Mutational analysis of a nanobody against a Desulfoluna RodZ-like C-terminal domain-containing protein

Target sequence: MKEKRRSEKTREGLLLEILSAGKAHVKVSADGSQPKPYAMRQGERISIRAVESFNILLEDKCAVALFYNGRPVEIPGPCGRPVNLWIP

Starting nanobody, numbered sequentially rather than by an antibody scheme: QVQLQESGGGLVQPGGSLRLSCAASGSITSSNFVGWYRQAPGKQREPVAISITEGSPYYAEPVKGRFTISRDNAQNKVYLQMNSLKPEDTAVYYCWLYNLRTSRSSWGQGTQVTVSS

Predicted structure:
Amino acid sequence: MKEKRRSEKTREGLLLEILSAGKAHVKVSADGSQPKPYAMRQGERISIRAVESFNILLEDKCAVALFYNGRPVEIPGPCGRPVNLWIP
Amino acid sequence: QVQLQESGGGLVQPGGSLRLSCAASGSITSSNFVGWYRQAPGKQREPVAISITEGSPYYAEPVKGRFTISRDNAQNKVYLQMNSLKPEDTAVYYCWLYNLRTSRSSWGQGTQVTVSS
């Protein structure tokens, strides 16, 4: 049995949450994996875990809110245009 | 832009209830998410409950079944009903509004909730 070292990376990983305010198409790659598409409807929430990073393609940034480890993420660019984000 | 003001915090015994209110200076309807975050001493601010315009609310796991978020769109208010309070719920609770167009957050000043015998 191993004693936990709480002050170091004990490993919960990274958490990306996506909340949809309308129809939204999002692709997410966790840790460099093949991007997985999500067709979201209004009011849907998805959660995705990673160890190192997320790469996110949003077809319309104004259709969703993104949360990284519980913190809201500011998404650059105008509504109605695709946005690609790398987090962190 | 939008100003948020919380109220309803206080000292309560374990097992008790509190109802937090947040008054917004602007509309809380169709283009925004609204909700509550909390920050306990020595910890990072974390989400508690988020109201989504036409969806089920999000609740953090430690509060599911005990806390209920609601809103009054006509009055531009959002509420957090907190039941079965535990000492680990002790924190400053912040009202939060998210602008979907800009992806920017607005925060209230916070209201202290203390759960202690």

The target site comprised strand residues including Leu19, Arg45, Ala65 and Phe67, helical Lys61, and loop residues including Ala21, Gln42 and Gly70 through Ile75. All structures and outcomes were computed, and none was measured experimentally. Below, mutated residues belong to the binder and the residues they contact to the target.

Round 1. Ile52→Val/Ser56→Tyr/Tyr58→Glu altered CDR2, where Ile52 contacted target Leu19 and Gly43, Ser56 had no stable partner, and Tyr58 lay against Arg45. With these mutations, predicted binding improved greatly, and they were carried forward. Val52 retained Leu19, Tyr56 found no stable partner, and Glu58 formed a salt bridge with Arg45. Charge pairing was a plausible cause, although it was not isolated.

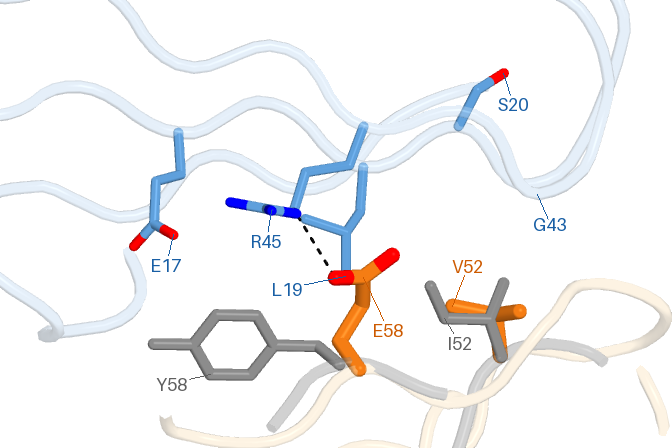
Ile52→Val and Tyr58→Glu near target Leu19, Gly43 and Arg45, with old side chains gray, new ones orange and target residues blue. These views use one predicted model apiece and draw its polar contacts as dashes; the text goes by what most predictions agree on, which may be fewer bonds.

Round 2. Pro57→Met replaced a CDR2 residue with no steady target contact. Predicted affinity increased, and the mutation was kept. Met57 also lacked a partner, but binder Tyr56 gained target Gln42 and Gly43 while binder Glu54 left Gln42. Removing the rigid proline may have let the loop settle differently.

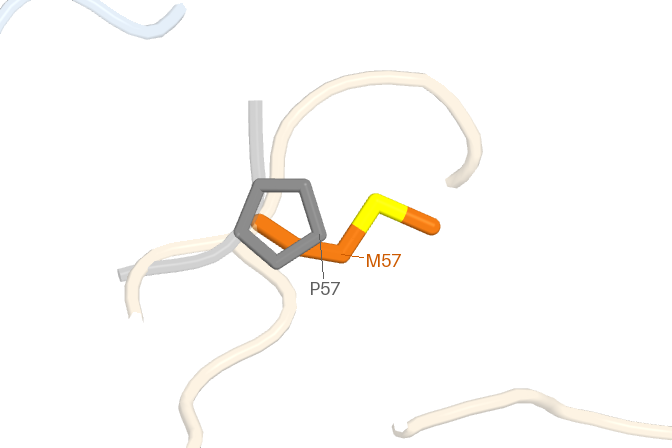
Pro57→Met, with no target residue close enough to be drawn.

Round 3. Tyr56→Phe/Leu100→Arg/Ser103→Asn spanned CDR2 and CDR3. Tyr56 contacted target Gln42 and Gly43, Leu100 contacted Ala21, and Ser103 lay against Glu74 and Ile75, hydrogen-bonding to the latter's backbone. Computed binding strength seemed far lower than for the running best. The complex could not be modelled reliably, leaving the cause unresolved.

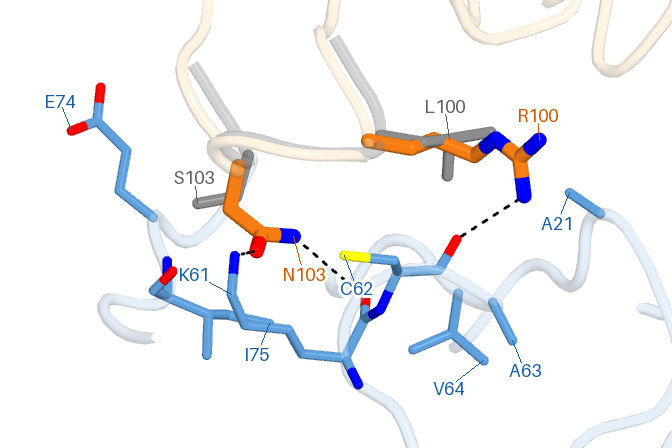
Ser103→Asn and Leu100→Arg near target Ala21, Lys61, Glu74 and Ile75.

Round 4. Tyr56→Ser/Trp96→Ile removed the rings resting on target Gln42 and Gly43 (Tyr56) and on Phe67 and Pro72 (Trp96, CDR3). The swap left a much weaker predicted binder. Ser56 only grazed its partners, and Ile96 lost Phe67 and scarcely reached Pro72. Reduced surface burial at either position could explain the decline.

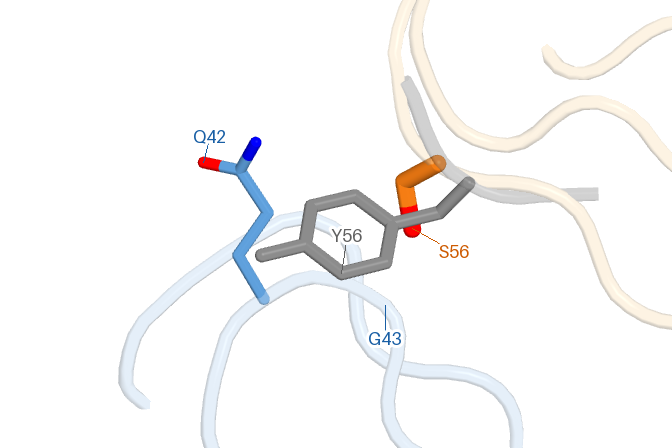
Tyr56→Ser beside target Gln42 and Gly43.

Round 5. Thr102→Glu changed a CDR3 residue in marginal contact with target Lys61 and Ile75. Modelled binding weakened sharply. Glu102 formed no salt bridge with Lys61, and binder Ser103 lost its hydrogen bond to the target's Ile75 backbone. The acid may have unsettled the loop without gaining a compensating charge pair.

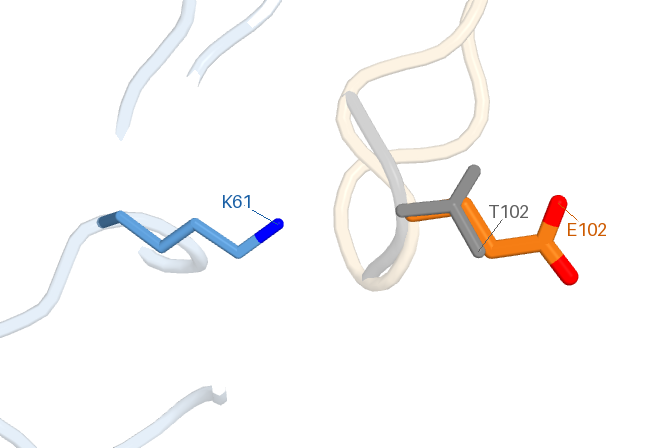
Thr102→Glu beside target Lys61.

Round 6. Tyr98→Leu replaced the CDR3 ring over target Ala65. Predicted affinity fell far below that of the running best. Leu98 still contacted Ala65, but binder Leu100 lost target Ala21 and binder Ser103 lost its Ile75 hydrogen bond. New polar links to target Lys61 and Glu74 did not compensate, suggesting that tyrosine helped position CDR3.

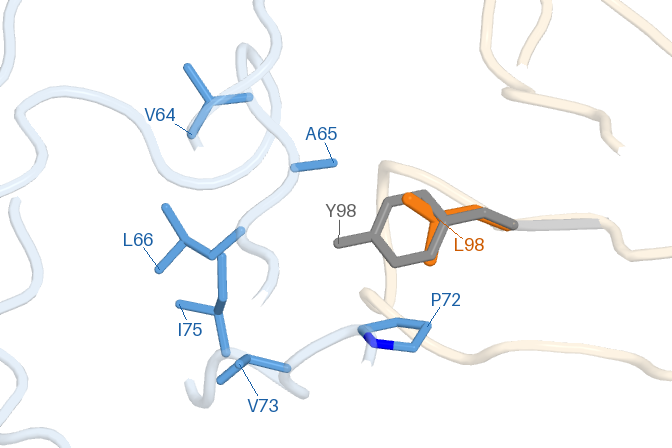
Tyr98→Leu near target Val64, Ala65 and Pro72.

Round 7. Phe33→Ser replaced the CDR1 side chain covering target Leu19, Ala21 and Ala65. Binding appeared much weaker in the prediction. Ser33 made no lasting contact, and binder Val52 and Thr53 picked up Ala21. A small polar side chain probably could not cover this hydrophobic patch.

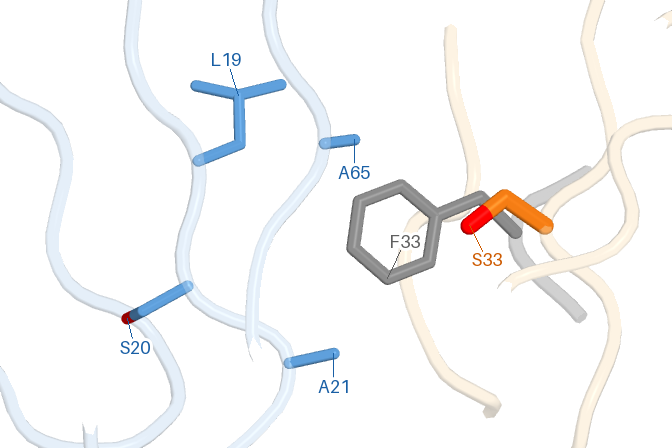
Phe33→Ser near target Leu19, Ala21 and Ala65.

Round 8. Glu58→Thr/Leu100→Ile/Ser105→Ile affected Glu58, which contacted target Leu19 and paired with Arg45; Leu100, on Ala21; and Ser105, a CDR3 residue brushing Pro72. These changes gave a far poorer predicted binder, with no dependable model of the complex. Threonine cannot form a salt bridge, but its share of the loss was unknown.

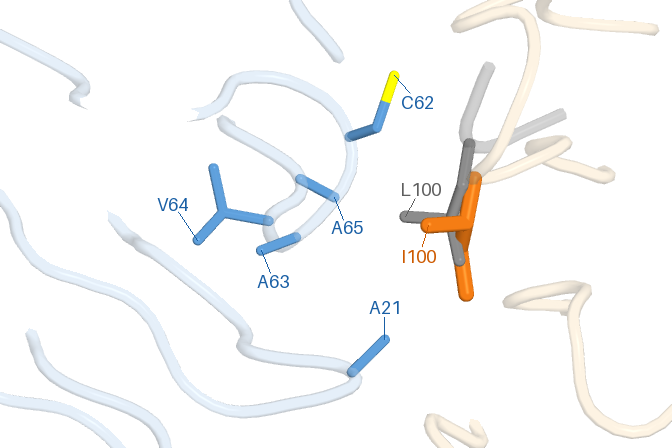
Leu100→Ile near target Ala21, Val64 and Ala65.

Round 9. Tyr56→Ile/Glu58→Asp changed the residues facing target Gln42 and Gly43, and Leu19 and Arg45, respectively. Predicted binding improved, and this variant became the running best. Ile56 held Gln42, binder Val52 took over Gly43, and Asp58 preserved both the Leu19 contact and the salt bridge. The smaller side chains may have fitted more snugly, though neither could be credited alone.

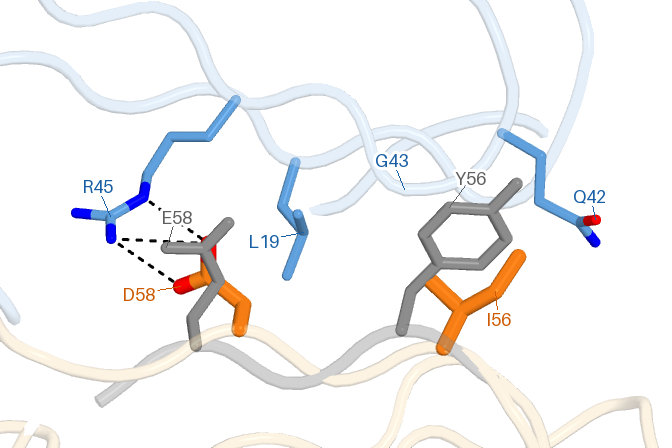
Glu58→Asp and Tyr56→Ile near target Leu19, Gln42, Gly43 and Arg45.

Round 10. Val52→Ile/Ile56→Ser/Asp58→Tyr restored starting residues where Val52 contacted target Leu19 and Gly43, Ile56 contacted Gln42, and Asp58 met Leu19 and Arg45. Computed affinity decreased. Ile52 kept both partners, but Ser56 made only glancing contact, and Tyr58 lay against Arg45 without a salt bridge. The latter two changes were the likelier causes.

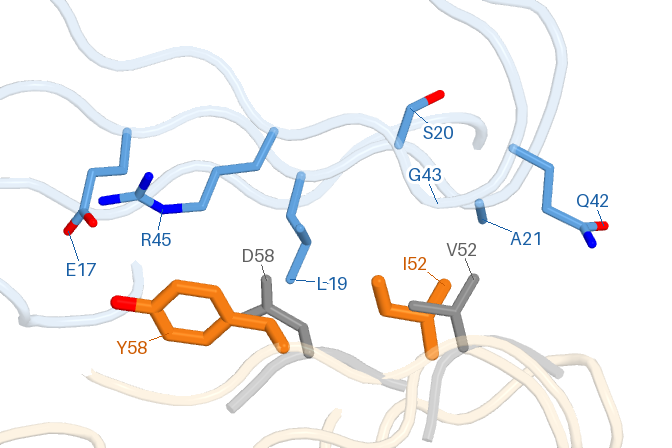
Val52→Ile and Asp58→Tyr near target Leu19, Gly43 and Arg45.

Round 11. Val52→Thr/Ser103→Thr altered Val52, on target Leu19 and Gly43, and Ser103, on Glu74 and Ile75. Modelled binding strength seemed lower than for the running best. Thr52 lost Gly43, while Thr103 kept the Ile75 hydrogen bond and added Lys61. A hydroxyl beside nonpolar Leu19 may have been unfavorable, but the contacts offered no clear explanation.

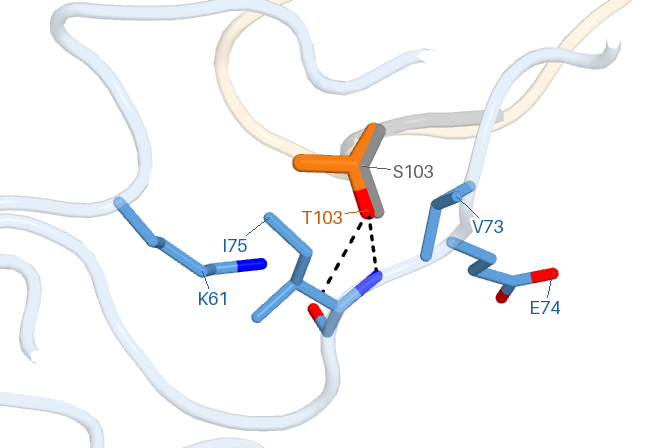
Ser103→Thr near target Lys61, Glu74 and Ile75.

Round 12. Ile50→His/Asp58→Glu/Thr102→Met involved CDR2 Ile50, against target Leu19 and Phe67; Asp58, against Leu19 and Arg45; and Thr102, loosely near Lys61 and Ile75. The result was a weaker predicted binder. His50 exchanged Leu19 for a hydrogen bond to Arg45, Glu58 kept the salt bridge, and Met102 stayed peripheral. Binder framework residues Tyr37 and Pro47 lost target Gly70, suggesting a shifted fit, perhaps from polarity at position 50.

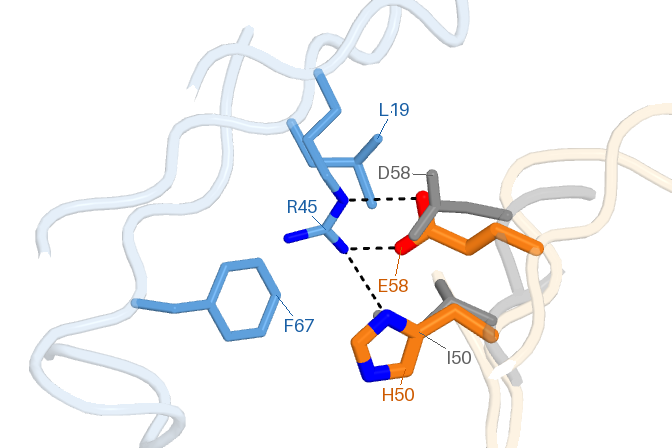
Asp58→Glu and Ile50→His near target Leu19, Arg45 and Phe67.

Round 13. Arg101→Ile changed a CDR3 residue that contacted target Cys79 and hydrogen-bonded through its own backbone to Lys61. Predicted binding stayed about the same, and Arg101 was retained. Ile101 preserved both interactions, implying that the positive charge contributed little.

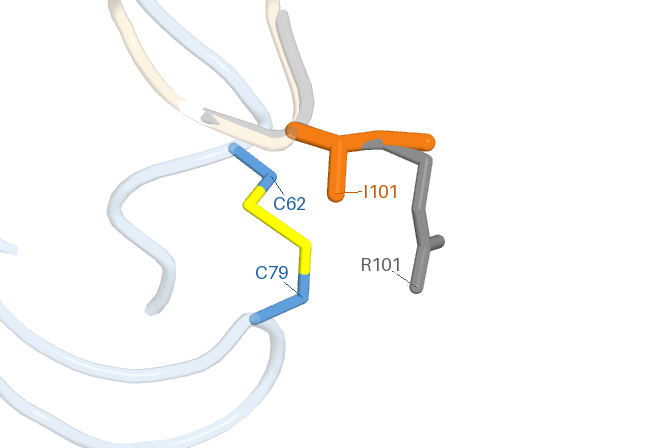
Arg101→Ile beside target Cys62 and Cys79.

Round 14. Asp58→Asn/Ser103→Asn replaced the partner of target Arg45 and Leu19, and the serine bonded to the Ile75 backbone. Predicted affinity dropped steeply. Asn58 touched Arg45 without a salt bridge, while Asn103 redirected its hydrogen bonding to Lys61 and Val64. Either lost interaction could have been responsible.

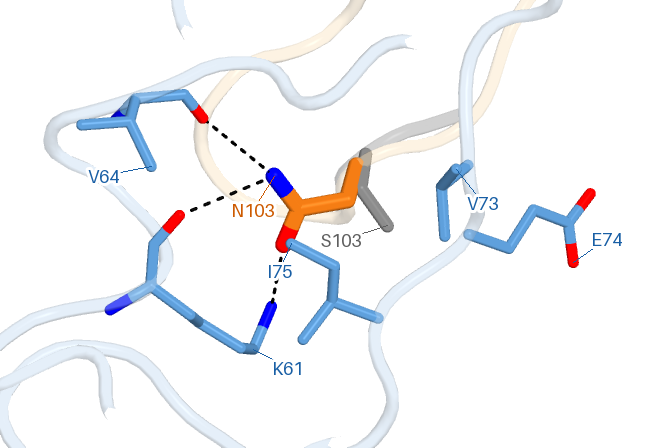
Ser103→Asn near target Lys61, Val64, Glu74 and Ile75.

Round 15. Phe33→Tyr/Thr53→Pro/Tyr59→His changed the ring on target Leu19, Ala21 and Ala65, and CDR2 residues skimming Gln42 and Arg45, respectively. Computed binding looked far weaker. Tyr33 kept its partners and added hydrogen bonds to the Leu19 and Ala21 backbone, but Pro53 and His59 made no steady contact. Binder Tyr37 and Pro47 lost packing against target Pro72 and Gly70, possibly reflecting a displaced nanobody.

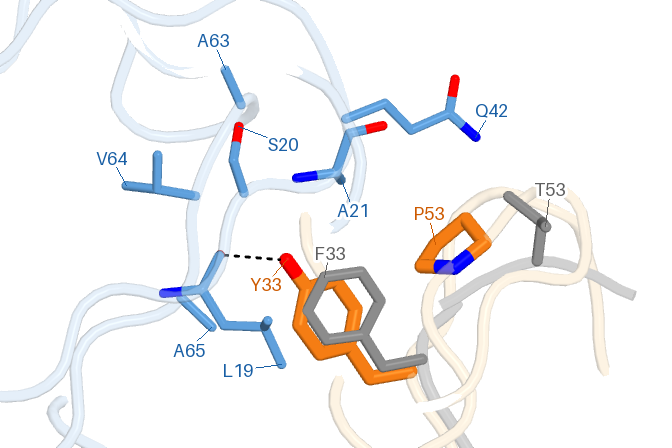
Phe33→Tyr and Thr53→Pro near target Leu19, Ala21, Gln42 and Ala65.

Round 16. Phe33→Tyr/Tyr98→Trp/Arg104→Lys altered Phe33, on target Leu19, Ala21 and Ala65; Tyr98, on Ala65; and CDR3 Arg104, at the fringe of Glu74. The exchange yielded a weaker predicted binder. Tyr33 repeated its hydrogen bonds, Trp98 extended to Pro72, Val73 and Glu74, and Lys104 met Glu74. Binder Ser103 switched to backbone-to-backbone bonding with target Ile75. The larger rings may have forced a rearrangement that outweighed the added contacts.

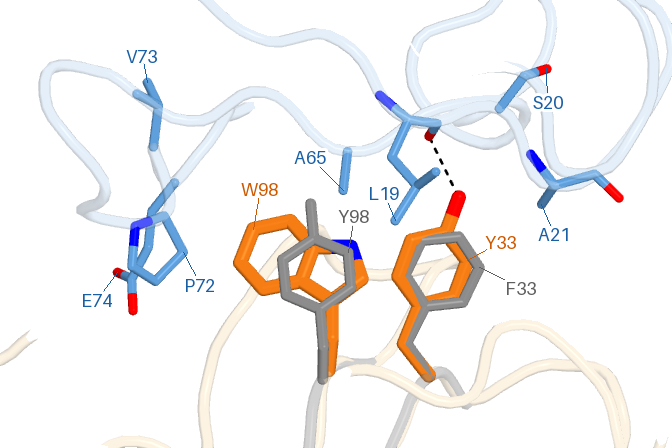
Phe33→Tyr and Tyr98→Trp near target Leu19, Ala21, Ala65 and Pro72.

Round 17. Thr53→Asn changed a CDR2 residue in slight contact with target Gln42. Predicted binding was essentially unchanged, and Thr53 was retained. Asn53 was equally peripheral, consistent with a position tolerant of small polar residues.

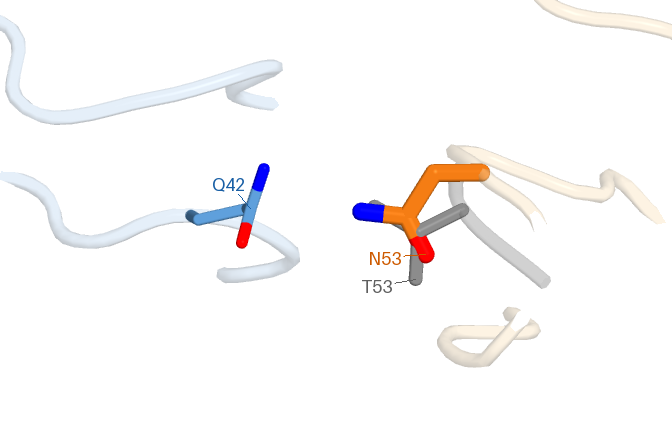
Thr53→Asn beside target Gln42.

The best design overall came from round 9. It differed from the start by Ile52→Val/Ser56→Ile/Pro57→Met/Tyr58→Asp and was predicted to bind far better, with a confidently modelled interface.

Final sequence: QVQLQESGGGLVQPGGSLRLSCAASGSITSSNFVGWYRQAPGKQREPVAISVTEGIMDYAEPVKGRFTISRDNAQNKVYLQMNSLKPEDTAVYYCWLYNLRTSRSSWGQGTQVTVSS

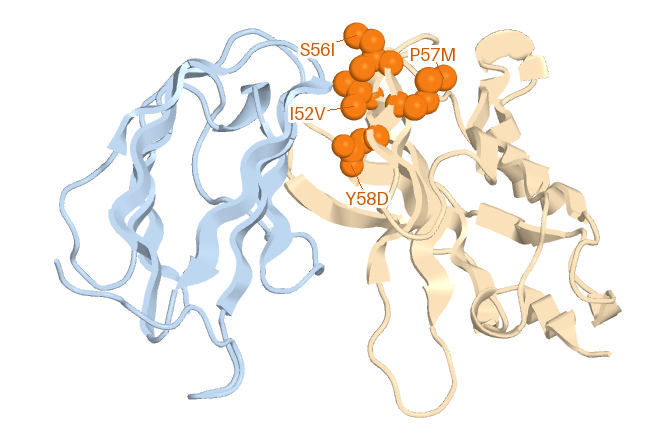
The final complex, with the target pale blue, the binder pale orange and side chains differing from the start as orange spheres.

The predictions favored nonpolar coverage of target Leu19, Ala21, Ala65, Phe67 and Pro72, supplied by binder Phe33, Ile50, Val52, Trp96, Tyr98 and Leu100, with framework Tyr37, Pro47 and Trp107 along the target's Gly70–Pro72 loop. Around this core, they favored an acid at binder position 58 opposite target Arg45, isoleucine at 56 against Gln42, methionine over proline at 57, and serine at 103 bonded to the target's Ile75 backbone. Binder positions 53 and 101 tolerated asparagine and isoleucine, respectively.

The clearest changes to avoid, each computed alone, were serine at binder position 33, leucine at 98 and glutamate at 102. Variants that removed the acid at 58, shrank Trp96, enlarged the rings at 33 and 98, or placed polar residues at 50 or 52 were also disfavored, although only in combination with other mutations. Extra hydrogen bonds did not by themselves ensure better predicted binding.